Student: Which surface does the binder cover? The target is a VOC domain-containing protein from Corynebacterium, possibly just one domain of it.

Target: MSVPPPIRLEHRQIYVNLPAADLPKLREFYRALGWRLNETFSGEQTASFEVSDHIVVMLLERGYFDSFHQRESIEPRGPREMLNALSASSARDVDELIRRAREAGGTVFREPEGQGPMYSAAFDDPEGHGWEVVYMDPAVLS

Starting minibinder, 94 residues: SDSPEEVEAALEELIEALLALGEAAGEEEEARIFLEVFREKHPDGAEKLRAIAEETRRAMEAEDLRDAFYSILYQMRRLGGGPEFEERLREARQ

Predicted complex (target, then binder):
Amino acid sequence: MSVPPPIRLEHRQIYVNLPAADLPKLREFYRALGWRLNETFSGEQTASFEVSDHIVVMLLERGYFDSFHQRESIEPRGPREMLNALSASSARDVDELIRRAREAGGTVFREPEGQGPMYSAAFDDPEGHGWEVVYMDPAVLS
Amino acid sequence: SDSPEEVEAALEELIEALLALGEAAGEEEEARIFLEVFREKHPDGAEKLRAIAEETRRAMEAEDLRDAFYSILYQMRRLGGGPEFEERLREARQ
Repeated sequence: MSVPPPIRLEHRQIYVNLPAADLPKLREFYRALGWRLNETFSGEQTASFEVSDHIVVMLLERGYFDSFHQRESIEPRGPREMLNALSASSARDVDELIRRAREAGGTVFREPEGQGPMYSAAFDDPEGHGWEVVYMDPAVLS
Repeated sequence: SDSPEEVEAALEELIEALLALGEAAGEEEEARIFLEVFREKHPDGAEKLRAIAEETRRAMEAEDLRDAFYSILYQMRRLGGGPEFEERLREARQ
């Protein structure tokens, strides 16, 4: 069987939708990380965060989140299905994000550590949604 | 508690902005379909409707108008959608 040609469709945006059992609490956690809350697209059941030009993180009140599908959502701190990774511009930015996550009430489950060109860390928000943050040193990669 | 007149004026402002962005993005038909449903079920505050209208007008300056158009629509659906809104949208598309 031959390999099909690459898909021409370019996916230019990602909208990461996360259920929030306590939306006000999670909103303040992500605000404390320094991610920009988009007030226009936020309300009582939705908080929209512009993480970068192409990355939006949307927190949806759990009942509202469940209205968009026919399955049950994982409970806070339930089994992990997904672990998303974000790039960082420097090792210092990795350290700063981890410091903010810890101070805002998240759980750092992997402390900042370097291995070869990679410097990374990981945390959970207060409801167990996991994030990695990774800096790849361009001097080592070249 | 905004008056019905204030809400209607804000709604018309949003409709005009979204139609303009949709036309500029080459998506006028999708904008009309979306707005047909949105008129039936929209946020009930004039301030929110005006904020969306302003962001939509600002999106006319985006590097990729199609991406901007669909970002606005996607976020509007997450702000005030739900199963009934989604079903009506499917029906309107035929």

Tutor: It covers a sheet bearing the target's Y15, N17, S48, M58 and L60, bordered by the N38 to S42 loop and a helix carrying Y64 and F68. The binder's helix 4 lies across the sheet, and helix 3 meets the loop. All structures and binding effects here, however believable, are computed rather than measured.

Student: Does the first step, S71R/Q75H in the binder, sacrifice binding strength?

Tutor: No, predicted strength improves, making this the current lead. On helix 4, S71 hydrogen-bonds to target Y15, whereas the longer arginine packs on that ring and bonds to target Q13 and the D53 backbone. H75 keeps the glutamine's contacts with target S48 and F41, and adds packing on V56 and M58. Binder R78 loses its backbone bond to target T46, but the wider coverage probably compensates. Either mutation could be responsible.

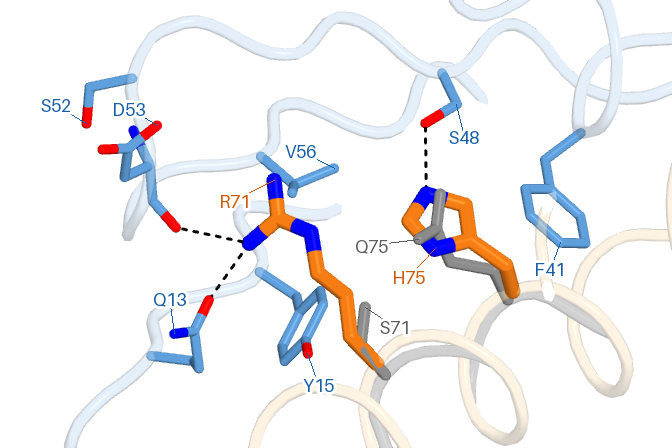
S71R/Q75H near target Q13, Y15, F41, S48 and D53, with old side chains gray, new ones orange and target residues blue. Throughout, dashed lines are the polar contacts of just the one model drawn; the text goes by what most predictions agree on, which may be fewer bonds.

Student: Should I expect A51E/Y70F/L79P to boost binding?

Tutor: No, expect a steep decline. Binder A51 and Y70 only graze the target, while L79 rests on target F41 and S42. Proline may disrupt helix 4, but the variant has no reliable pose to check that against.

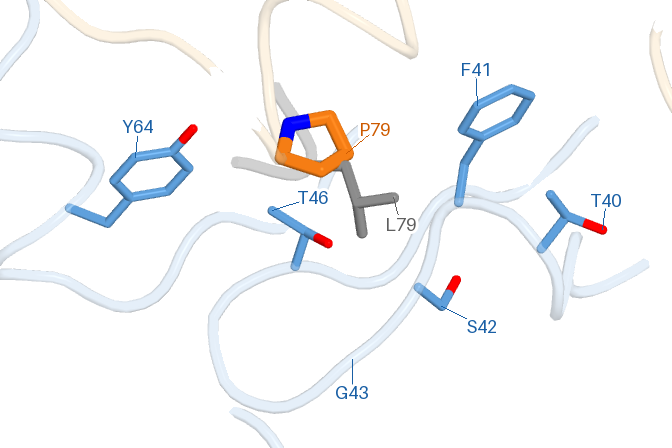
L79P beside target T40, F41 and S42.

Student: How is the thermodynamic favourability of binding affected by M76F?

Tutor: It goes down in the prediction. M76, on helix 4, packs against target F41, which the phenylalanine hardly reaches, and binder L79 loses touch with target S42. A flexible chain seems to fit here better than a rigid ring.

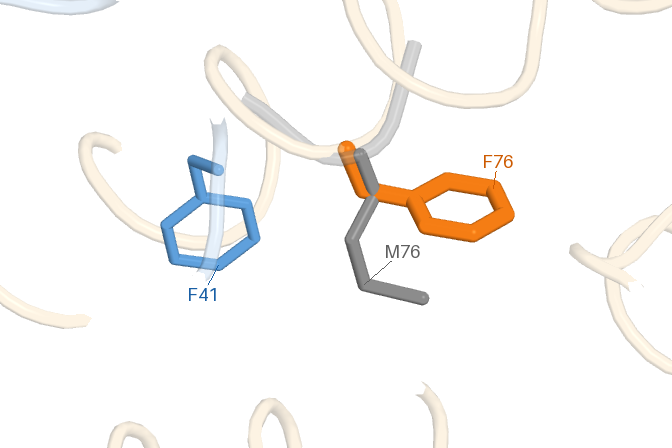
M76F next to target F41.

Student: Good or bad for binding: E55L/Y74R/L79V?

Tutor: Predicted to be very bad, with no dependable pose. In the current lead, E55 on helix 3 hydrogen-bonds to target N38, and Y74 on helix 4 packs on target Y15 and bonds to N17. Leucine cannot make the glutamate's bond, arginine lacks the ring, and valine at 79 is a poor helix former. Any of these might contribute.

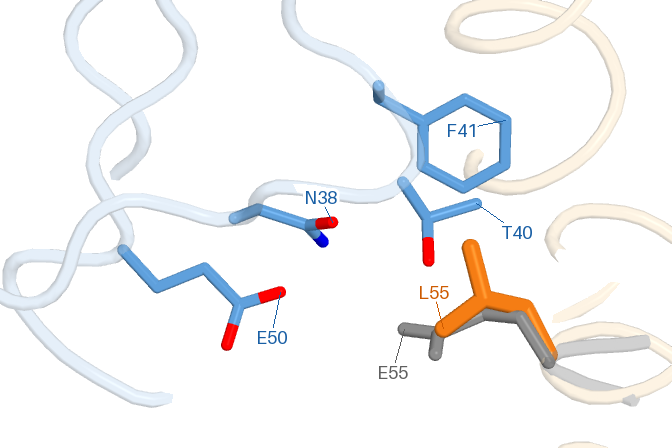
E55L, laid onto the earlier design's pose, near target N38, T40, F41 and E50.

Student: If we make R78Q, do we lose affinity?

Tutor: Yes, predicted affinity falls. Glutamine at this helix 4 position keeps the contacts with target N17, M58 and Y64, but no longer packs on L60 and F68. That suggests arginine is useful for its long reach across a hydrophobic patch.

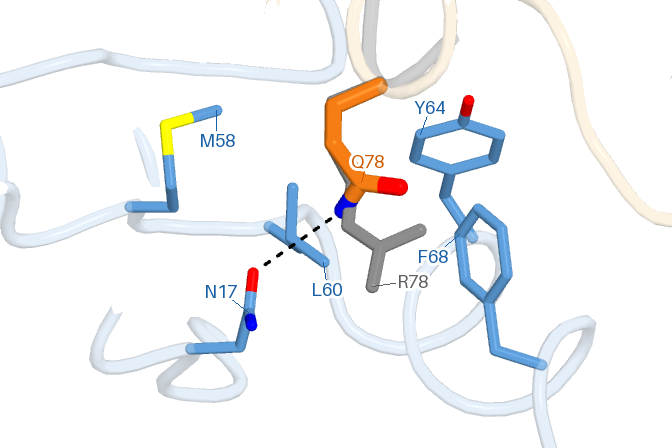
R78Q among target N17, M58, L60, Y64 and F68.

Student: Evaluate the effect of E55L/I72F on the binder's affinity for the target.

Tutor: Computed affinity decreases sharply. L55 rests on target T40, giving up the glutamate's N38 bond and F41 packing. F72, on helix 4, touches target F41 as isoleucine does, but the binder's contacts with target Y15, Y64 and S42 thin out. Removing the negative charge near target E50 is evidently not enough to rescue this pair.

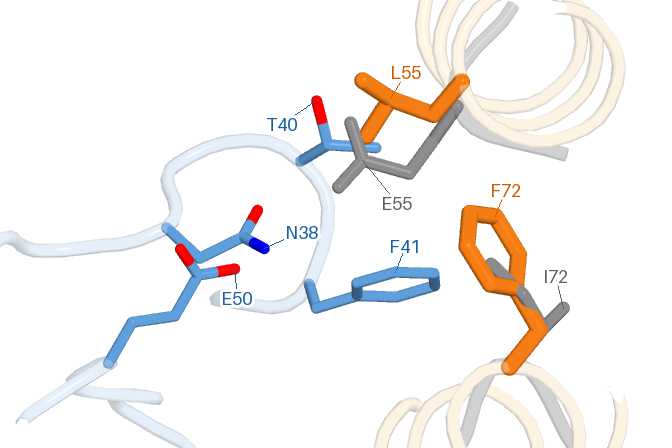
E55L/I72F near target N38, T40, F41 and E50.

Student: Does K48Y/G82A sacrifice binding strength?

Tutor: Yes, much of the predicted strength goes, and no trustworthy pose emerges. K48, on helix 3, hydrogen-bonds to the backbone of target E39, T40 and S42, a job that suits a flexible amine. G82 sits in the binder's turn beside the target helix, where even a methyl group might be awkward. Their effects can't be separated.

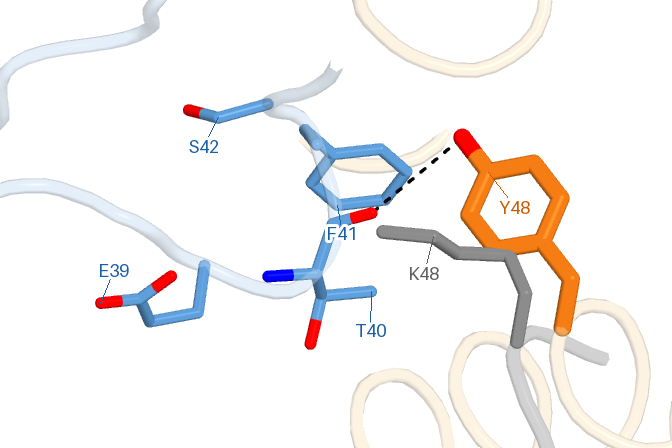
K48Y beside target E39, T40, F41 and S42.

Student: Should I expect Y70K to boost binding?

Tutor: Yes, a boost is predicted, and the mutation joins the current lead. Both residues merely brush target Y15 from helix 4, so the contacts don't explain the gain.

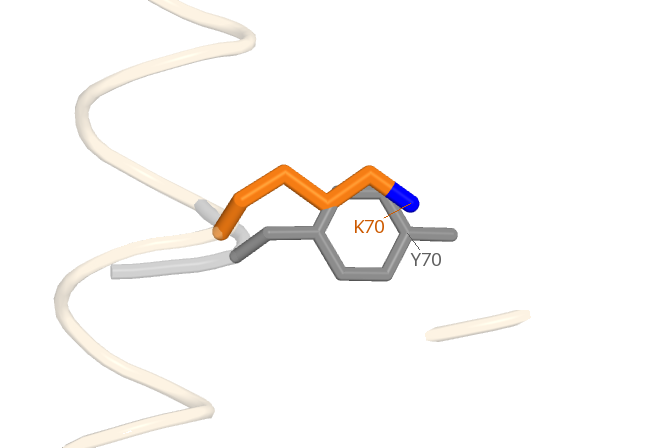
Y70K, with no target residue close enough to be drawn.

Student: How does K48N/E55H/R78S affect the thermodynamic favourability of binding?

Tutor: It goes far down in the model, leaving the pose uncertain. The mutations replace the binder's K48 and E55, which bond to the target loop, and R78, which spans target M58, L60 and F68. Asparagine and serine are probably too short to take over, though no single mutation can be blamed.

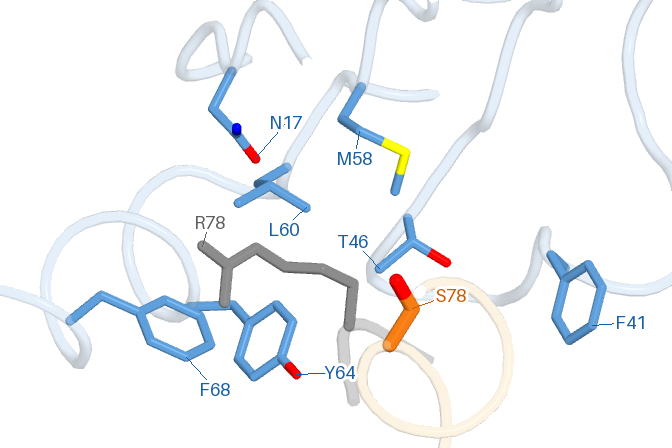
R78S, laid onto the earlier design's pose, near target N17, M58, L60 and F68.

Student: Good or bad for binding: A51M/Y74F/G81R?

Tutor: Bad, by the prediction. M51 adds packing from helix 3 onto target E39 and T40, and R81 keeps the glycine's backbone bond to target Y64. F74 still packs on target Y15, but without a hydroxyl it cannot bond to N17, and binder R78 lets go of N17 too. That polar loss may outweigh the added packing.

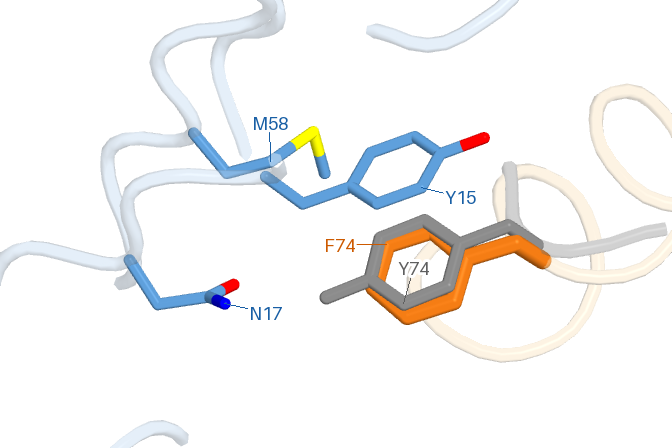
Y74F near target Y15, N17 and M58.

Student: If we make K70W/H75L/L79I, do we lose affinity?

Tutor: Yes, modelled affinity drops. W70 finds no lasting partner. L75 keeps target F41 and M58 but loses V56 and the S48 hydrogen bond, while I79 keeps target F41 and loses S42. Binder R71 gains a salt bridge to target E50, apparently too little to compensate. Position 75 may need a polar group, although it isn't changed alone.

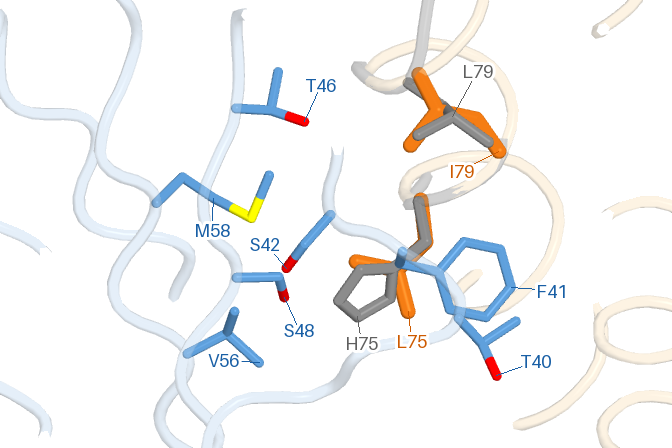
H75L/L79I near target F41, S42, S48, V56 and M58.

Student: Evaluate the effect of K70D/L79A/G80E on affinity.

Tutor: Predicted affinity increases, and all three pass into the current lead. D70 only skims target Q13 and Y15. A79 retains target F41 without S42, and E80 adds packing on F41 where glycine offers none. Binder D67 gains a backbone bond to target Q13, and R71 settles against target D53 and V56. Meanwhile binder I72 leaves target F41, and K48 keeps only its bond to target T40. Helix 4 may be seating better, but the credit can't be divided.

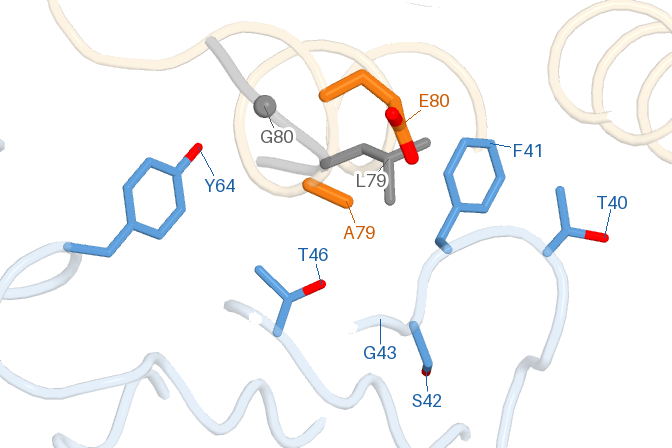
L79A/G80E beside target T40, F41, S42 and Y64.

Student: Does P4E sacrifice binding strength?

Tutor: No, predicted strength is roughly preserved, and the current lead stays. Neither residue engages the target from helix 1. Binder E80's packing on target F41 disappears, hinting that this contact is marginal.

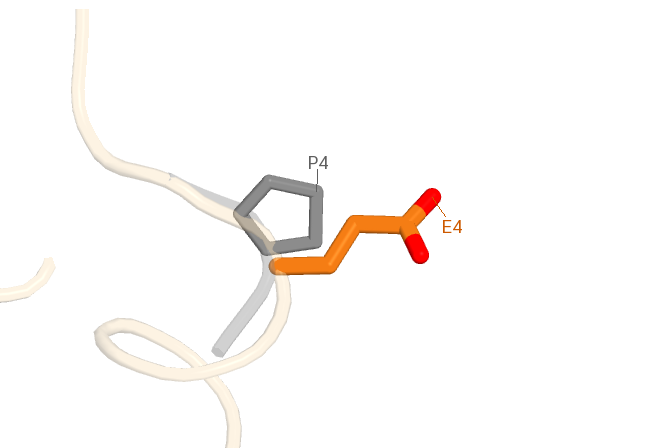
P4E, with no target residue near enough to be shown.

Student: Should I expect K48R/D70A to boost binding?

Tutor: No, expect a large decline. Arginine keeps the charge but loses the lysine's bond to the target T40 backbone, and A70 hardly meets the target. Binder D67, R71 and R78 also lose contacts with target Q13, V56 and L60, respectively. The loop may prefer lysine's compact tip, though D70A could share the cost.

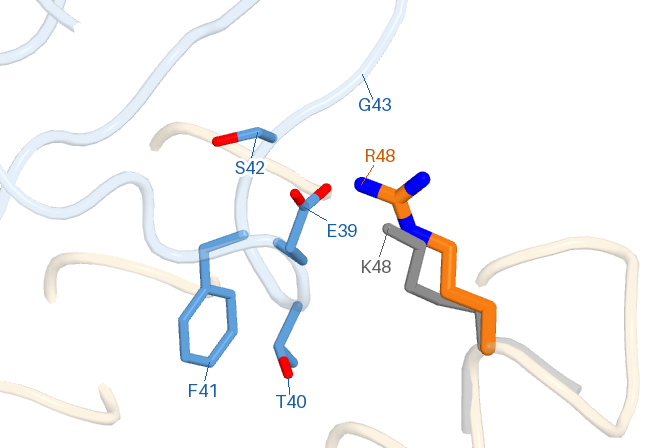
K48R alongside target E39, T40, F41 and S42.

Student: What does R71A do to the thermodynamic favourability of binding?

Tutor: It goes down in the calculation. R71 bonds to target Q13 and the S52 and D53 backbone, and packs on D53 and V56. Alanine reaches none of them, only grazing target Y15. This lone mutation supports arginine's role in the first step's gain.

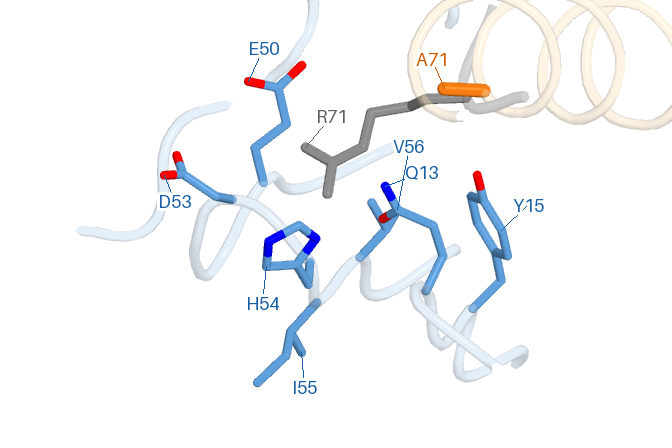
R71A near target Q13, Y15, D53 and V56.

Student: Good or bad for binding: Y74K?

Tutor: Very bad, the model says. Lysine still lies against target Y15 but loses the N17 bond, and binder R78 slips off target L60. Phenylalanine also lacks that bond, so tyrosine's pairing of a flat ring with a well-placed hydroxyl seems to matter.

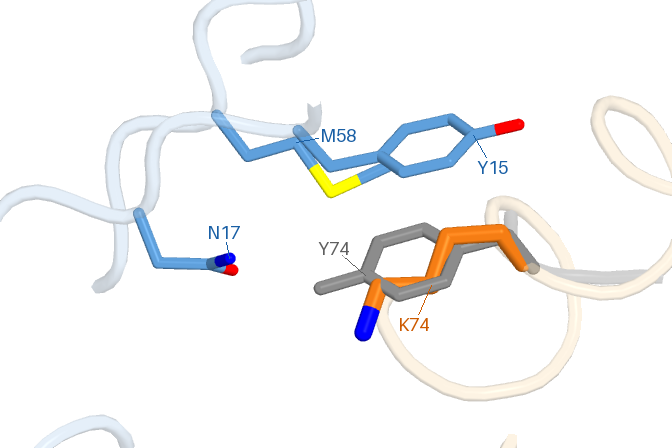
Y74K beside target Y15, N17 and M58.

Student: If we make K48P/I52L/P83G, do we lose affinity?

Tutor: Yes, predicted affinity falls a long way. On helix 3, P48 loses the bond to target T40, and L52 keeps F41 but not T40. On helix 5, G83 trades proline's packing on target S67 and F68 for a backbone bond to S67. Binder R78 also loses target N17, M58 and L60, so loosening both edges may unsettle the middle.

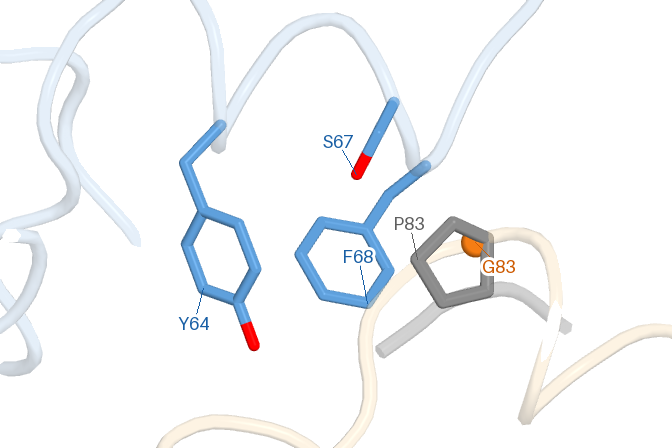
P83G near target Y64, S67 and F68.

Student: Evaluate the effect of E80K on affinity.

Tutor: Computed affinity decreases. K80 still packs on target F41 and gains a bond to the T40 backbone, but binder K48 loses its own bond there. The lysines may compete for that spot and repel each other.

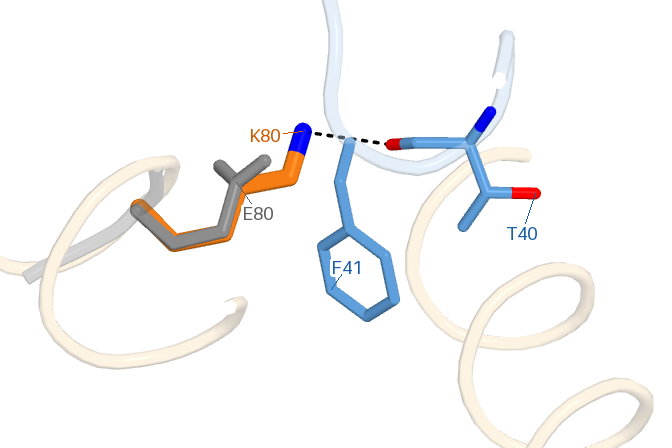
E80K next to target T40 and F41.

Student: Which design comes out best overall?

Tutor: The one carrying Y70D/S71R/Q75H/L79A/G80E. It is predicted to bind far better than the start, with a confidently modelled interface.

Final design: SDSPEEVEAALEELIEALLALGEAAGEEEEARIFLEVFREKHPDGAEKLRAIAEETRRAMEAEDLRDAFDRILYHMRRAEGGPEFEERLREARQ

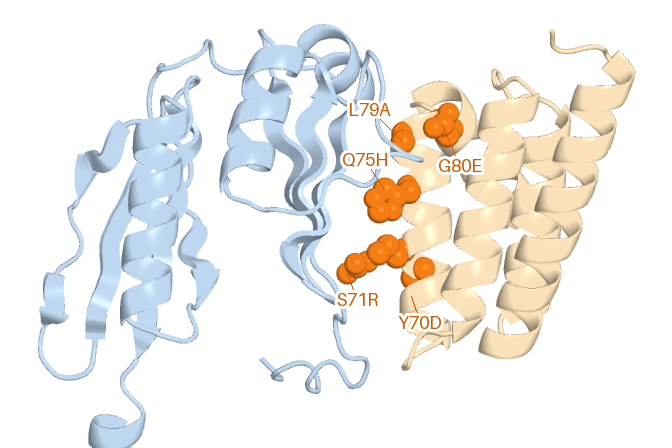
The whole final complex, with the target pale blue, the binder pale orange and side chains that differ from the start as orange spheres.

Student: So what does this target want from a binder?

Tutor: The predictions favor a helix laid across the sheet, with side chains that both pack and hydrogen-bond. Single mutations support arginine at 71 for target Q13 and the S52 to V56 region, tyrosine at 74 for target Y15 and N17, and arginine at 78 for target N17, M58, L60 and F68. They also favor flexible methionine at 76 and glutamate over lysine at 80, both beside target F41.

With less certainty, since the mutations come in groups, they favor histidine at 75 for target S48, alanine at 79, and K48, I52 and E55 against the target loop. Binder P83 rests on the target helix, and binder D64 and D67 form salt bridges with target R12, though that pairing goes untested. Position 70 makes little contact, yet its identity matters.

The predictions argue against shortening the arginines, replacing Y74, putting a ring at 76, or trading hydrogen-bonding side chains for purely hydrophobic ones. They also counsel against replacing K48, adding a second lysine near it, or placing proline in the contact helices.